How can a binder hold a surface that is greasy and charged at once? That is the problem posed by the target, a DUF4440 domain-containing protein from Pseudomonadota. On the target, L60, L64, F68, F125 and F127 offer nonpolar surface, and M48 and P49 add more from a loop. Among them sit acidic D47, E63 and D97, and basic K66. A binder has to cover the greasy parts without leaving charges badly matched. Everything here about structure and binding is computed, and nothing has been measured.

The target chain reads: MSDVSFEAVTREIRRRSDNFASFFRAGDAAGLVADYYVDEPQMSAPDMPLLTSRAAITGLFEELMKGFSACDLTQHDVRVSGERAYELGIAIVTPKDASAPKVDCRYVIVWRKAADGWRVELDFFAFGKLI

What does the binder look like at the outset? It is a nanobody, a single antibody domain that usually reaches its target through three loops, CDR1, CDR2 and CDR3. Residues are numbered sequentially along each chain. Each mutant below is compared with the working design, which is the best version so far.

The starting binder reads: EVQLQESGGGLVQAGGSLRLSCAASGRLLSLYAFGWFRQAPGKEREFVAEIIWLMSKTYYADSVKGRFTISRDNAKNTVYLQMNSLKPEDTAVYYCAAKKFWSKRYDYWGQGTQVTVSS

Structure prediction before any mutation:
């Protein structure tokens, strides 16, 4: 992959991650999922049943948004191969209760190039620090 | 919304063991913390143990630490309280309760199961 092509992909992925954070702050779970995920996404975490639809993932974000005001993503590493990319990163989830500590998550996600841009098809996260 | 049903209570001799079960149903149970509380006759309901599902973190009241173990079975959506070295003062109605893991208050409660420890 050329440096220009890699740079364009990573710029788009960064923009999607920033949109994710903006939708989360707005409390807009449906908008978040429509912008970030493919049509048939998968999401899992330790001790959580696999979620296999936009509707299921929207439900998860709706519940999280009741208790948290923000979810900010930091990309640690992004690698691109053809129409796939994978990202290792950190999510910091901020409780609405200012006296409660922020929650650290680490994640691995797989991006797919769709006709209308890059979207997440696989999302695996766990509580705890990445580094 | 979460629904909780306790089972496994009964009569046991001092020094004995019992395992309580709490069957949970509802959506996104993984986002919950589950607790056991108990209430003896004439006393206030008191905290016994808590497990935060996604973090596998447990907390215990000092009076039961080292004797009781809270655990969960993901496949069965069930929370357990293993009670060992039981004492007459452990006699109470035991309640399973649930809350979102970020909440400070338990909003969902079972009906309770009686544990009686005879000397």
């Amino acid at each position: 992959m050329s440096d220009v092509s890699f740079e364009a992909v990573t710029r788009e992925i960064r923009r999607r991650s920033d949109n994710f954070a903006s939708f989360f702050r707005a409390g807009d779970a449906a908008g978040l999922v429509a912008d970030y995920y493919v049509d048939e996404p998968q999401m899992s975490a330790p001790d959580m049943p696999l979620l296999t639809s936009r509707a299921a993932i929207t439900g998860l974000f709706e519940e999280l948004m009741k208790g948290f005001s923000a979810c900010d993503l930091t990309q640690h590493d992004v690698r691109v191969s053809g129409e796939r990319a994978y990202e290792l990163g950190i999510a910091i989830v901020t409780p609405k209760d200012a006296s409660a500590p922020k929650v650290d998550c680490r994640y691995v996600i797989v991006w797919r190039k769709a006709a209308d841009g890059w979207r997440v098809e696989l999302d695996f996260f766990a509580f705890g620090k990445l580094i | 919304e979460v629904q909780l049903q306790e089972s496994g209570g009964g009569l046991v001799q001092a020094g004995g063991s019992l395992r309580l079960s709490c069957a949970a149903s509802g959506r996104l149970l993984s986002l919950y913390a589950f607790g056991w509380f108990r209430q003896a006759p004439g006393k206030e309901r008191e905290f016994v143990a808590e497990i935060i599902w996604l973090m596998s973190k447990t907390y215990y009241a000092d009076s039961v630490k080292g004797r009781f173990t809270i655990s969960r079975d993901n496949a069965k959506n069930t929370v357990y309280l293993q009670m060992n070295s039981l004492k007459p003062e452990d006699t109470a109605v035991y309640y399973c309760a649930a809350k979102k893991f970020w909440s400070k208050r338990y909003d969902y409660w079972g009906q309770g199961t009686q544990v009686t420890v005879s000397s």

What does the substitution M55F do in CDR2, where a flexible side chain becomes an aromatic ring?

Result: M55F is computed to be strongly unfavorable, so M55 stays. In the working design, M55 lies against the target's F127. The mutant's modelled complex never settles into one reliable arrangement, so F55 has no contacts that can be read. A likely reason is that the stiffer, bulkier ring fits less easily here than the flexible methionine.

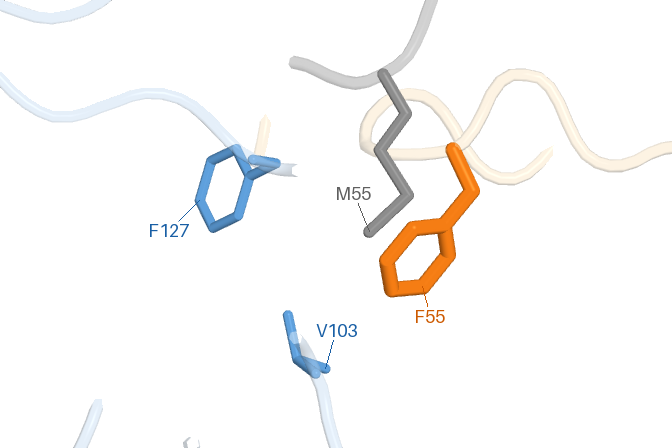
Close-up of M55F, with the old side chain gray, the new one orange and the target's residues, V103 and F127, blue. These views use one predicted model apiece and draw its polar contacts as dashes; the text counts only contacts that most of the models share.

What if two neighbors in CDR2 change together, W53D and L54Y?

Result: Predicted binding is much weaker, and the working design is unchanged. Before the change, W53 hydrogen-bonds to the backbone of the target's D47, and L54 packs against F127. Neither new residue has a dependable placement. D53 would bring a negative charge close to acidic D47, which may contribute, but the pair does not show how much each substitution matters.

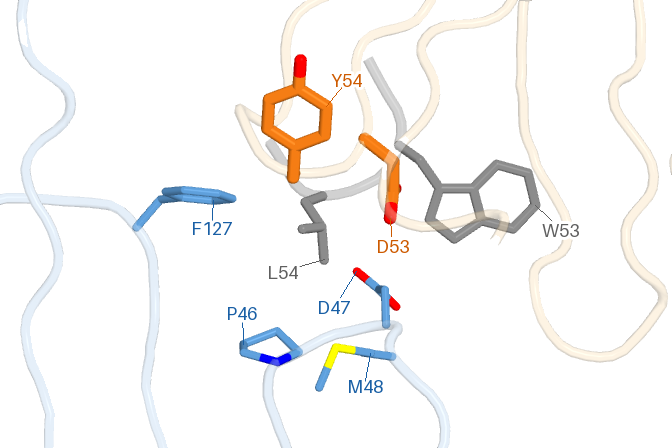
Close-up of W53D and L54Y laid onto the earlier design's pose, near target residues P46, D47, M48 and F127.

How does the complex respond to R27Y in CDR1 combined with W102S in CDR3?

Result: The pair is predicted to destabilize the complex severely, and it is not kept. R27 only grazes the target's G59, whereas W102 covers a broad patch formed by E63, L64, G67 and F68. The model gives no trustworthy position for either replacement. Serine is far too small to cover what tryptophan covers, so W102S is the likelier source of the loss, though it is not tested alone.

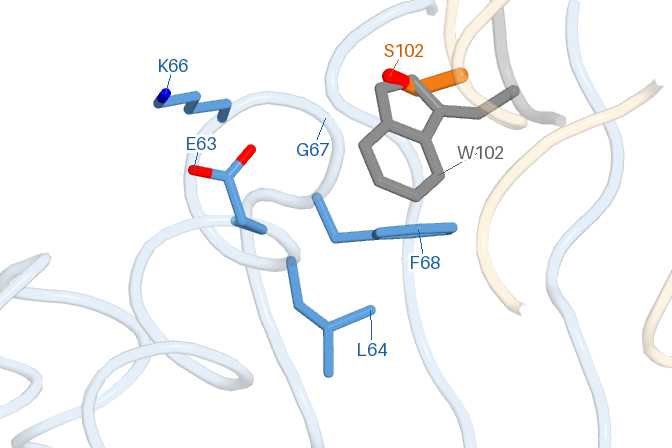
Close-up of W102S laid onto the earlier design's pose, near target residues E63, L64, K66, G67 and F68.

What does L54M do, exchanging one nonpolar CDR2 side chain for a longer, more flexible one?

Result: L54M brings a clear predicted gain and joins the working design. L54 touches only F127 on the target, while M54 packs against both F125 and F127. The extra reach and flexibility of methionine probably help it cover the two aromatic residues.

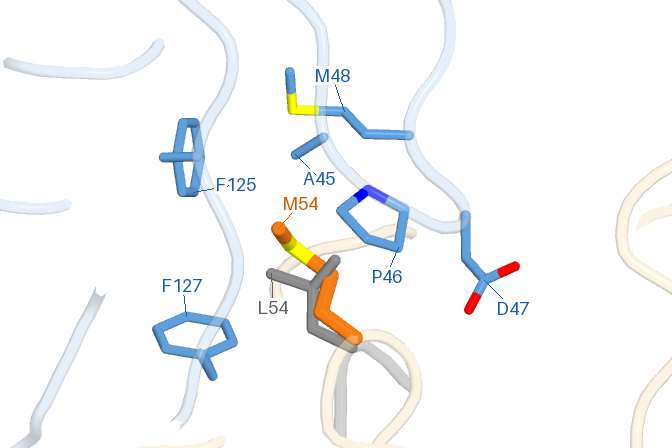
Close-up of L54M, near target residues A45, P46, D47, M48, F125 and F127.

What follows from S30I in CDR1 together with F101D in CDR3?

Result: Computed binding goes down sharply, and both substitutions are dropped. S30 had hydrogen-bonded to the backbone of the target's D47 and touched M48, while F101 had packed against F68 and F127. The new contacts cannot be read with any confidence. A charged aspartate is a poor partner for two phenylalanines, which may explain part of the loss; the share due to S30I is unknown.

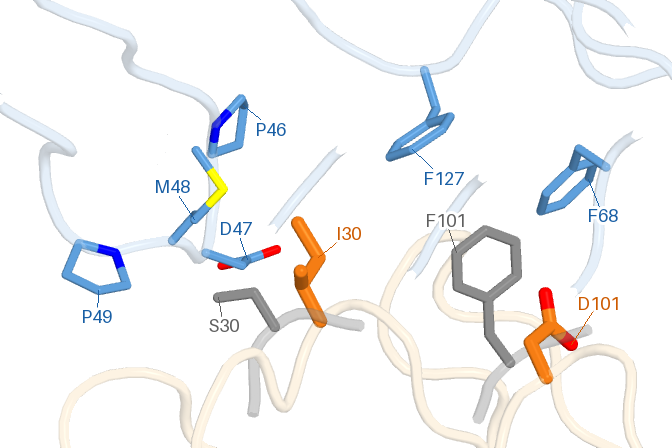
Close-up of S30I and F101D, near target residues P46, D47, M48, P49, F68 and F127.

Does L28F, which puts an aromatic ring in CDR1, change the balance?

Result: L28F is predicted to be roughly neutral, and the working design keeps L28. There, L28 rests on the target's L60 and E63. F28 keeps both neighbors and adds L51 and G59, yet the added contacts bring no computed benefit. Both side chains are nonpolar, which may be why the site accepts either.

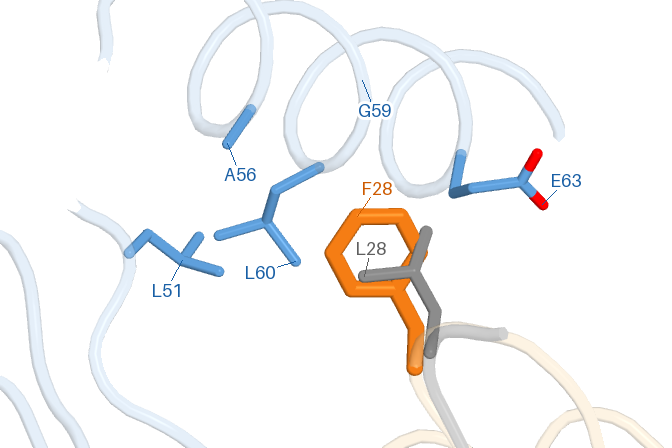
Close-up of L28F, near target residues L51, A56, G59, L60 and E63.

What happens when M54L in CDR2 is joined by W102Y and K104N in CDR3?

Result: This triple mutant is computed to be highly unfavorable, so the working design stands. M54 had covered F125 and F127, W102 had spanned E63, L64, G67 and F68, and K104 had formed a salt bridge with the target's D97. None of the three replacements settles reliably in the model. M54L undoes an earlier gain, but that gain was smaller than this loss, so the other changes probably matter too. Their separate effects cannot be told apart.

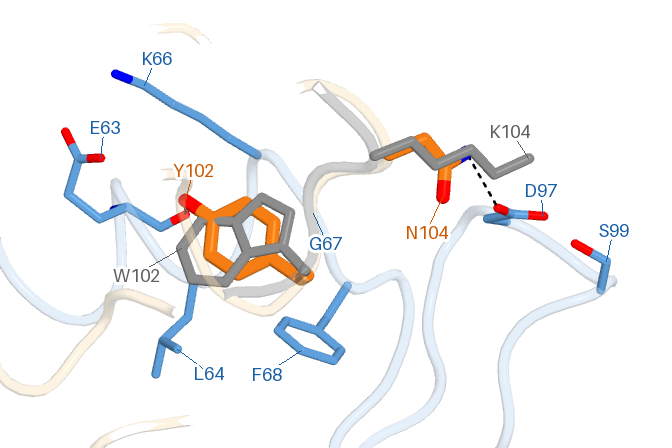
Close-up of W102Y and K104N, near target residues E63, L64, K66, G67, F68, D97 and S99.

What does L28Y do at the same CDR1 position, adding a ring that carries a hydroxyl?

Result: L28Y gives a predicted loss of moderate size, and L28 remains. Y28 still packs on L60 and E63, adds G59, and hydrogen-bonds to the backbone of the target's A56. The contact list therefore looks richer, not poorer, and does not explain the loss. Since phenylalanine is about neutral here, the cost of placing a polar hydroxyl in this spot is one possible cause.

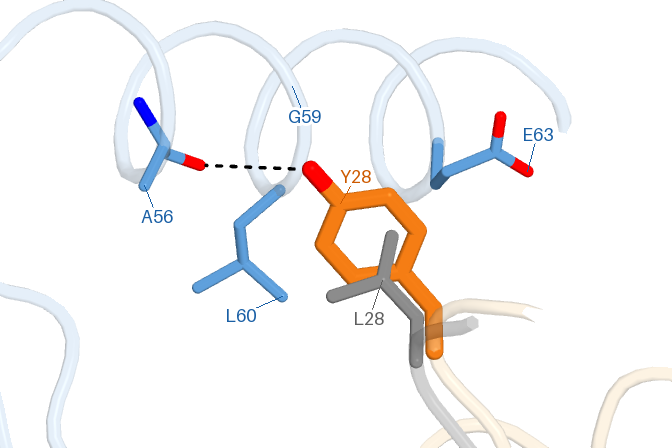
Close-up of L28Y, near target residues A56, G59, L60 and E63.

How does the interface cope with L28Q and S30D in CDR1 plus F101K in CDR3?

Result: Predicted binding is far weaker, and none of the three is carried forward. The working design has L28 on L60 and E63, S30 bonded to the backbone of D47 and touching M48, and F101 on F68 and F127. The mutant has no settled pose from which to read replacements for these contacts. All three substitutions bring in polar or charged groups, and D30 would sit near acidic D47, a plausible but unisolated source of repulsion.

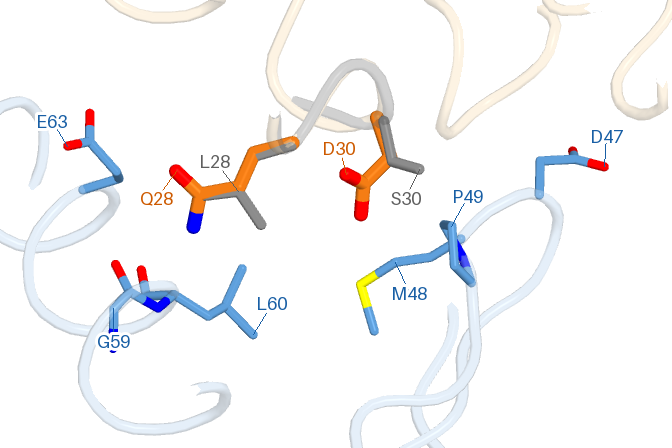
Close-up of L28Q and S30D laid onto the earlier design's pose, near target residues D47, M48, P49, G59, L60 and E63.

What do two new tyrosines do, S30Y in CDR1 and K100Y in CDR3?

Result: The pair is predicted to stabilize the complex, a clear gain, and both enter the working design. Y30 gives up the serine's hydrogen bond to the backbone of D47 but packs on the target's M48 and P49. Y100 replaces the lysine's salt bridge with E63 by a hydrogen bond to the same residue. Elsewhere, M54 now also packs on M48, and the binder's S56 hydrogen-bonds to D47. The larger nonpolar cover from Y30 may help, but the two substitutions are not separated.

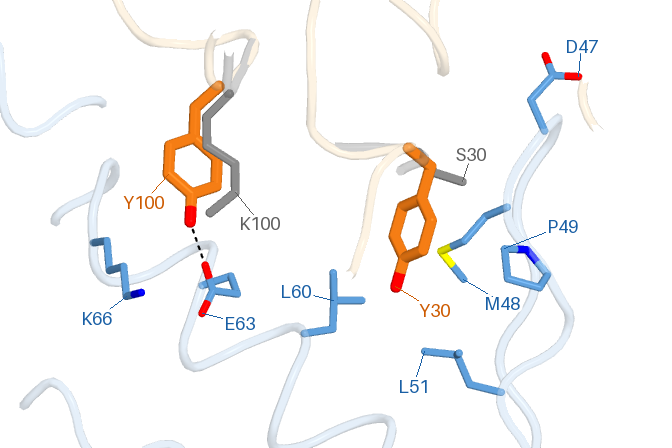
Close-up of S30Y and K100Y, near target residues D47, M48, P49, L51, L60, E63 and K66.

What if Y30H and L31D in CDR1 are combined with Y100F in CDR3?

Result: The combination brings a large predicted loss, and the working design is kept. Y30 had covered M48 and P49, L31 had packed on L60 and E63, and Y100 had hydrogen-bonded to E63. The replacements adopt no dependable arrangement. L31D would set a negative charge beside the target's acidic E63, a likely contributor, though the other two changes may matter as well.

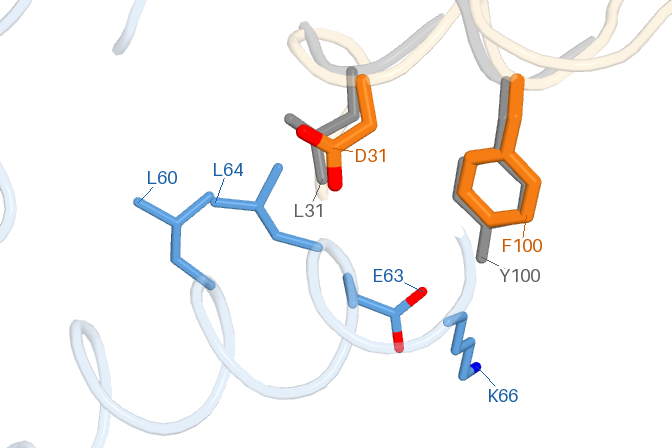
Close-up of L31D and Y100F laid onto the earlier design's pose, near target residues L60, E63, L64 and K66.

How does L28F fare when it comes with two acidic CDR3 substitutions, S103D and R105E?

Result: The triple mutant is computed to be favorable, a clear gain, and becomes the working design. F28 packs on the target's G59 and E63, whereas L28 had touched L60 and E63. Positions 103 and 105 make no steady contact with the target before or after. The contacts therefore do not explain the gain. L28F alone was about neutral in an earlier background, which hints that the acidic pair, or the combination, matters.

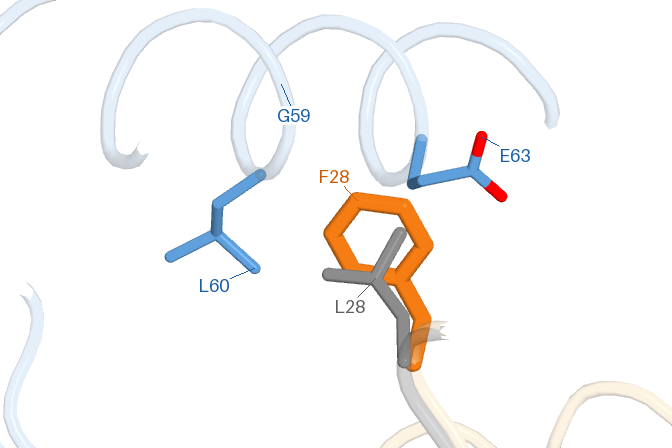
Close-up of L28F, near target residues G59, L60 and E63.

What is the effect of F28L and Y30R in CDR1 together with Y100H in CDR3?

Result: Predicted binding is much weaker, and all three are left out. Here the contacts can be read. L28 packs on L60 and E63, H100 keeps a hydrogen bond to E63, and L31 gains L64. R30 packs on D47 and hydrogen-bonds to its backbone, but the tyrosine's cover of M48 and P49 is gone. Losing that nonpolar cover may outweigh the new polar contact, although the three effects remain mixed.

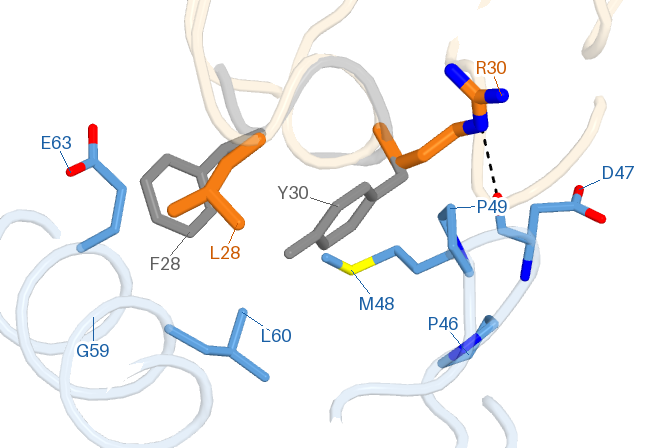
Close-up of F28L and Y30R, near target residues P46, D47, M48, P49, G59, L60 and E63.

What happens when Y30T in CDR1 is paired with F101M in CDR3?

Result: The pair is predicted to destabilize the complex strongly, so Y30 and F101 remain. T30 still touches M48 but loses P49, and M101 keeps F127 but loses F68. Meanwhile F28 gains L60, and Y100 hydrogen-bonds to the target's K66. Those gains do not make up for the losses in the computation. Reduced aromatic cover at both positions is a reasonable explanation, with neither change isolated.

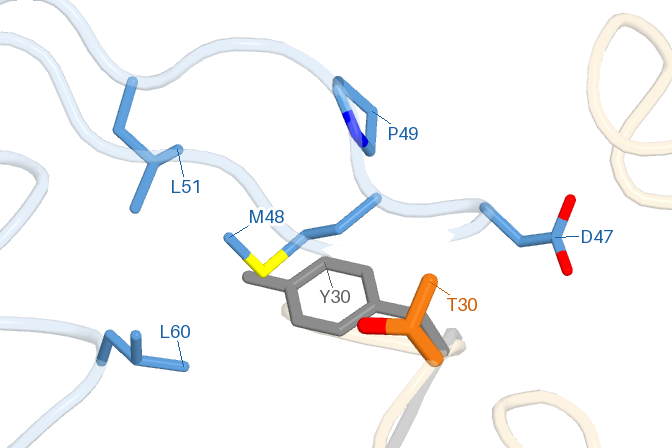
Close-up of Y30T, near target residues D47, M48, P49, L51 and L60.

What do L31I in CDR1 and M55Y in CDR2 do together?

Result: Computed binding goes down by a wide margin, and the working design is retained. The binder also sits differently on the target. I31 has no steady contact, where L31 had packed on L60 and E63. Y55 leaves F127 and instead packs on M48, P49, L51 and L60. The bulk of the tyrosine may favor this shifted arrangement, but L31I could contribute too.

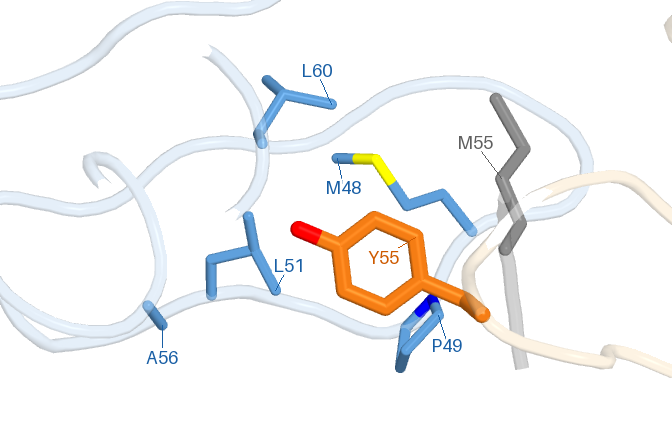
Close-up of M55Y, with the old binder laid onto the new pose, near target residues M48, P49, L51, A56 and L60.

What does K104Y do in CDR3, replacing a positive charge with an aromatic ring?

Result: K104Y makes almost no predicted difference, and K104 stays. The lysine forms a salt bridge with the target's D97 and a hydrogen bond to S99, while Y104 makes no steady contact. The lost contacts would suggest a penalty, but none is computed. These polar contacts may therefore add little net predicted binding.

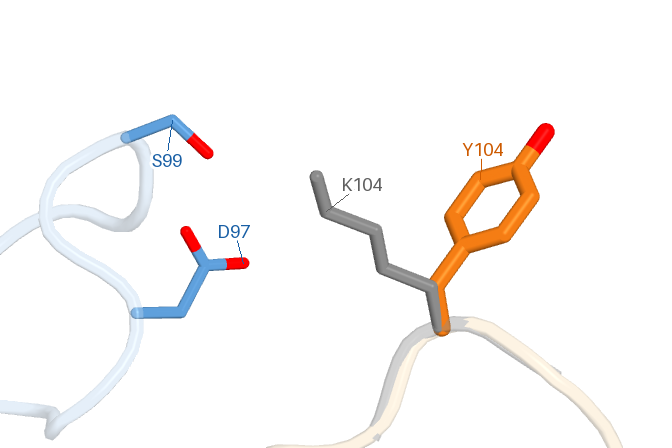
Close-up of K104Y, near target residues D97 and S99.

Which version stands at the end? The best design carries L28F, S30Y, L54M, K100Y, S103D and R105E, and its predicted binding is far stronger than that of the starting binder.

The final binder reads: EVQLQESGGGLVQAGGSLRLSCAASGRFLYLYAFGWFRQAPGKEREFVAEIIWMMSKTYYADSVKGRFTISRDNAKNTVYLQMNSLKPEDTAVYYCAAKYFWDKEYDYWGQGTQVTVSS

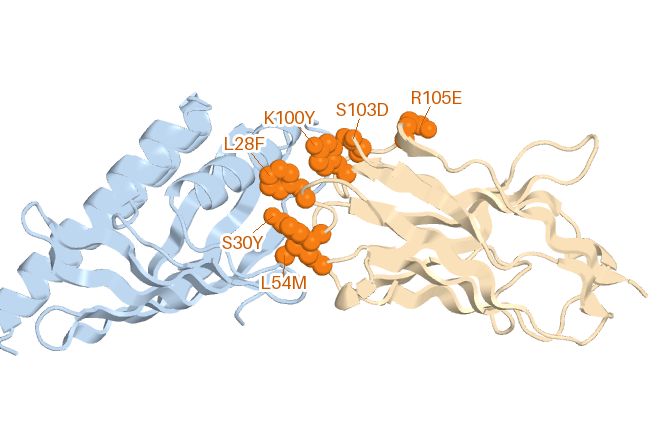
The whole final complex, with the target pale blue, the binder pale orange, and the side chains that differ from the start shown as orange spheres.

What does this target want from a binder? The predictions favor nonpolar cover anchored by a few polar contacts. In CDR1, position 28 accepts leucine or phenylalanine, while tyrosine is computed to be worse. Tyrosine at 30 suits M48 and P49, and leucine at 31 suits L60 and E63. In CDR2, methionine at 54 is favored over leucine for covering the target's phenylalanines, and methionine at 55 is favored over phenylalanine.

In CDR3, the models favor tyrosine at 100 to hydrogen-bond with E63, phenylalanine at 101 against F68 and F127, and tryptophan at 102 across L64, G67 and F68. Lysine at 104 is optional by this computation. In the framework, R72 forms a salt bridge with D47 and N74 hydrogen-bonds to it; neither is ever varied, so their importance is untested.

What is best avoided? The predictions speak against small or charged replacements at 101 and 102, and against acidic residues facing D47 or E63, at 30, 31 or 53. These warnings come from combined changes, so they are weaker than the lessons from single substitutions at 28, 54, 55 and 104. Acidic residues at 103 and 105 accompany a gain, but they touch nothing steadily, and their benefit remains unexplained.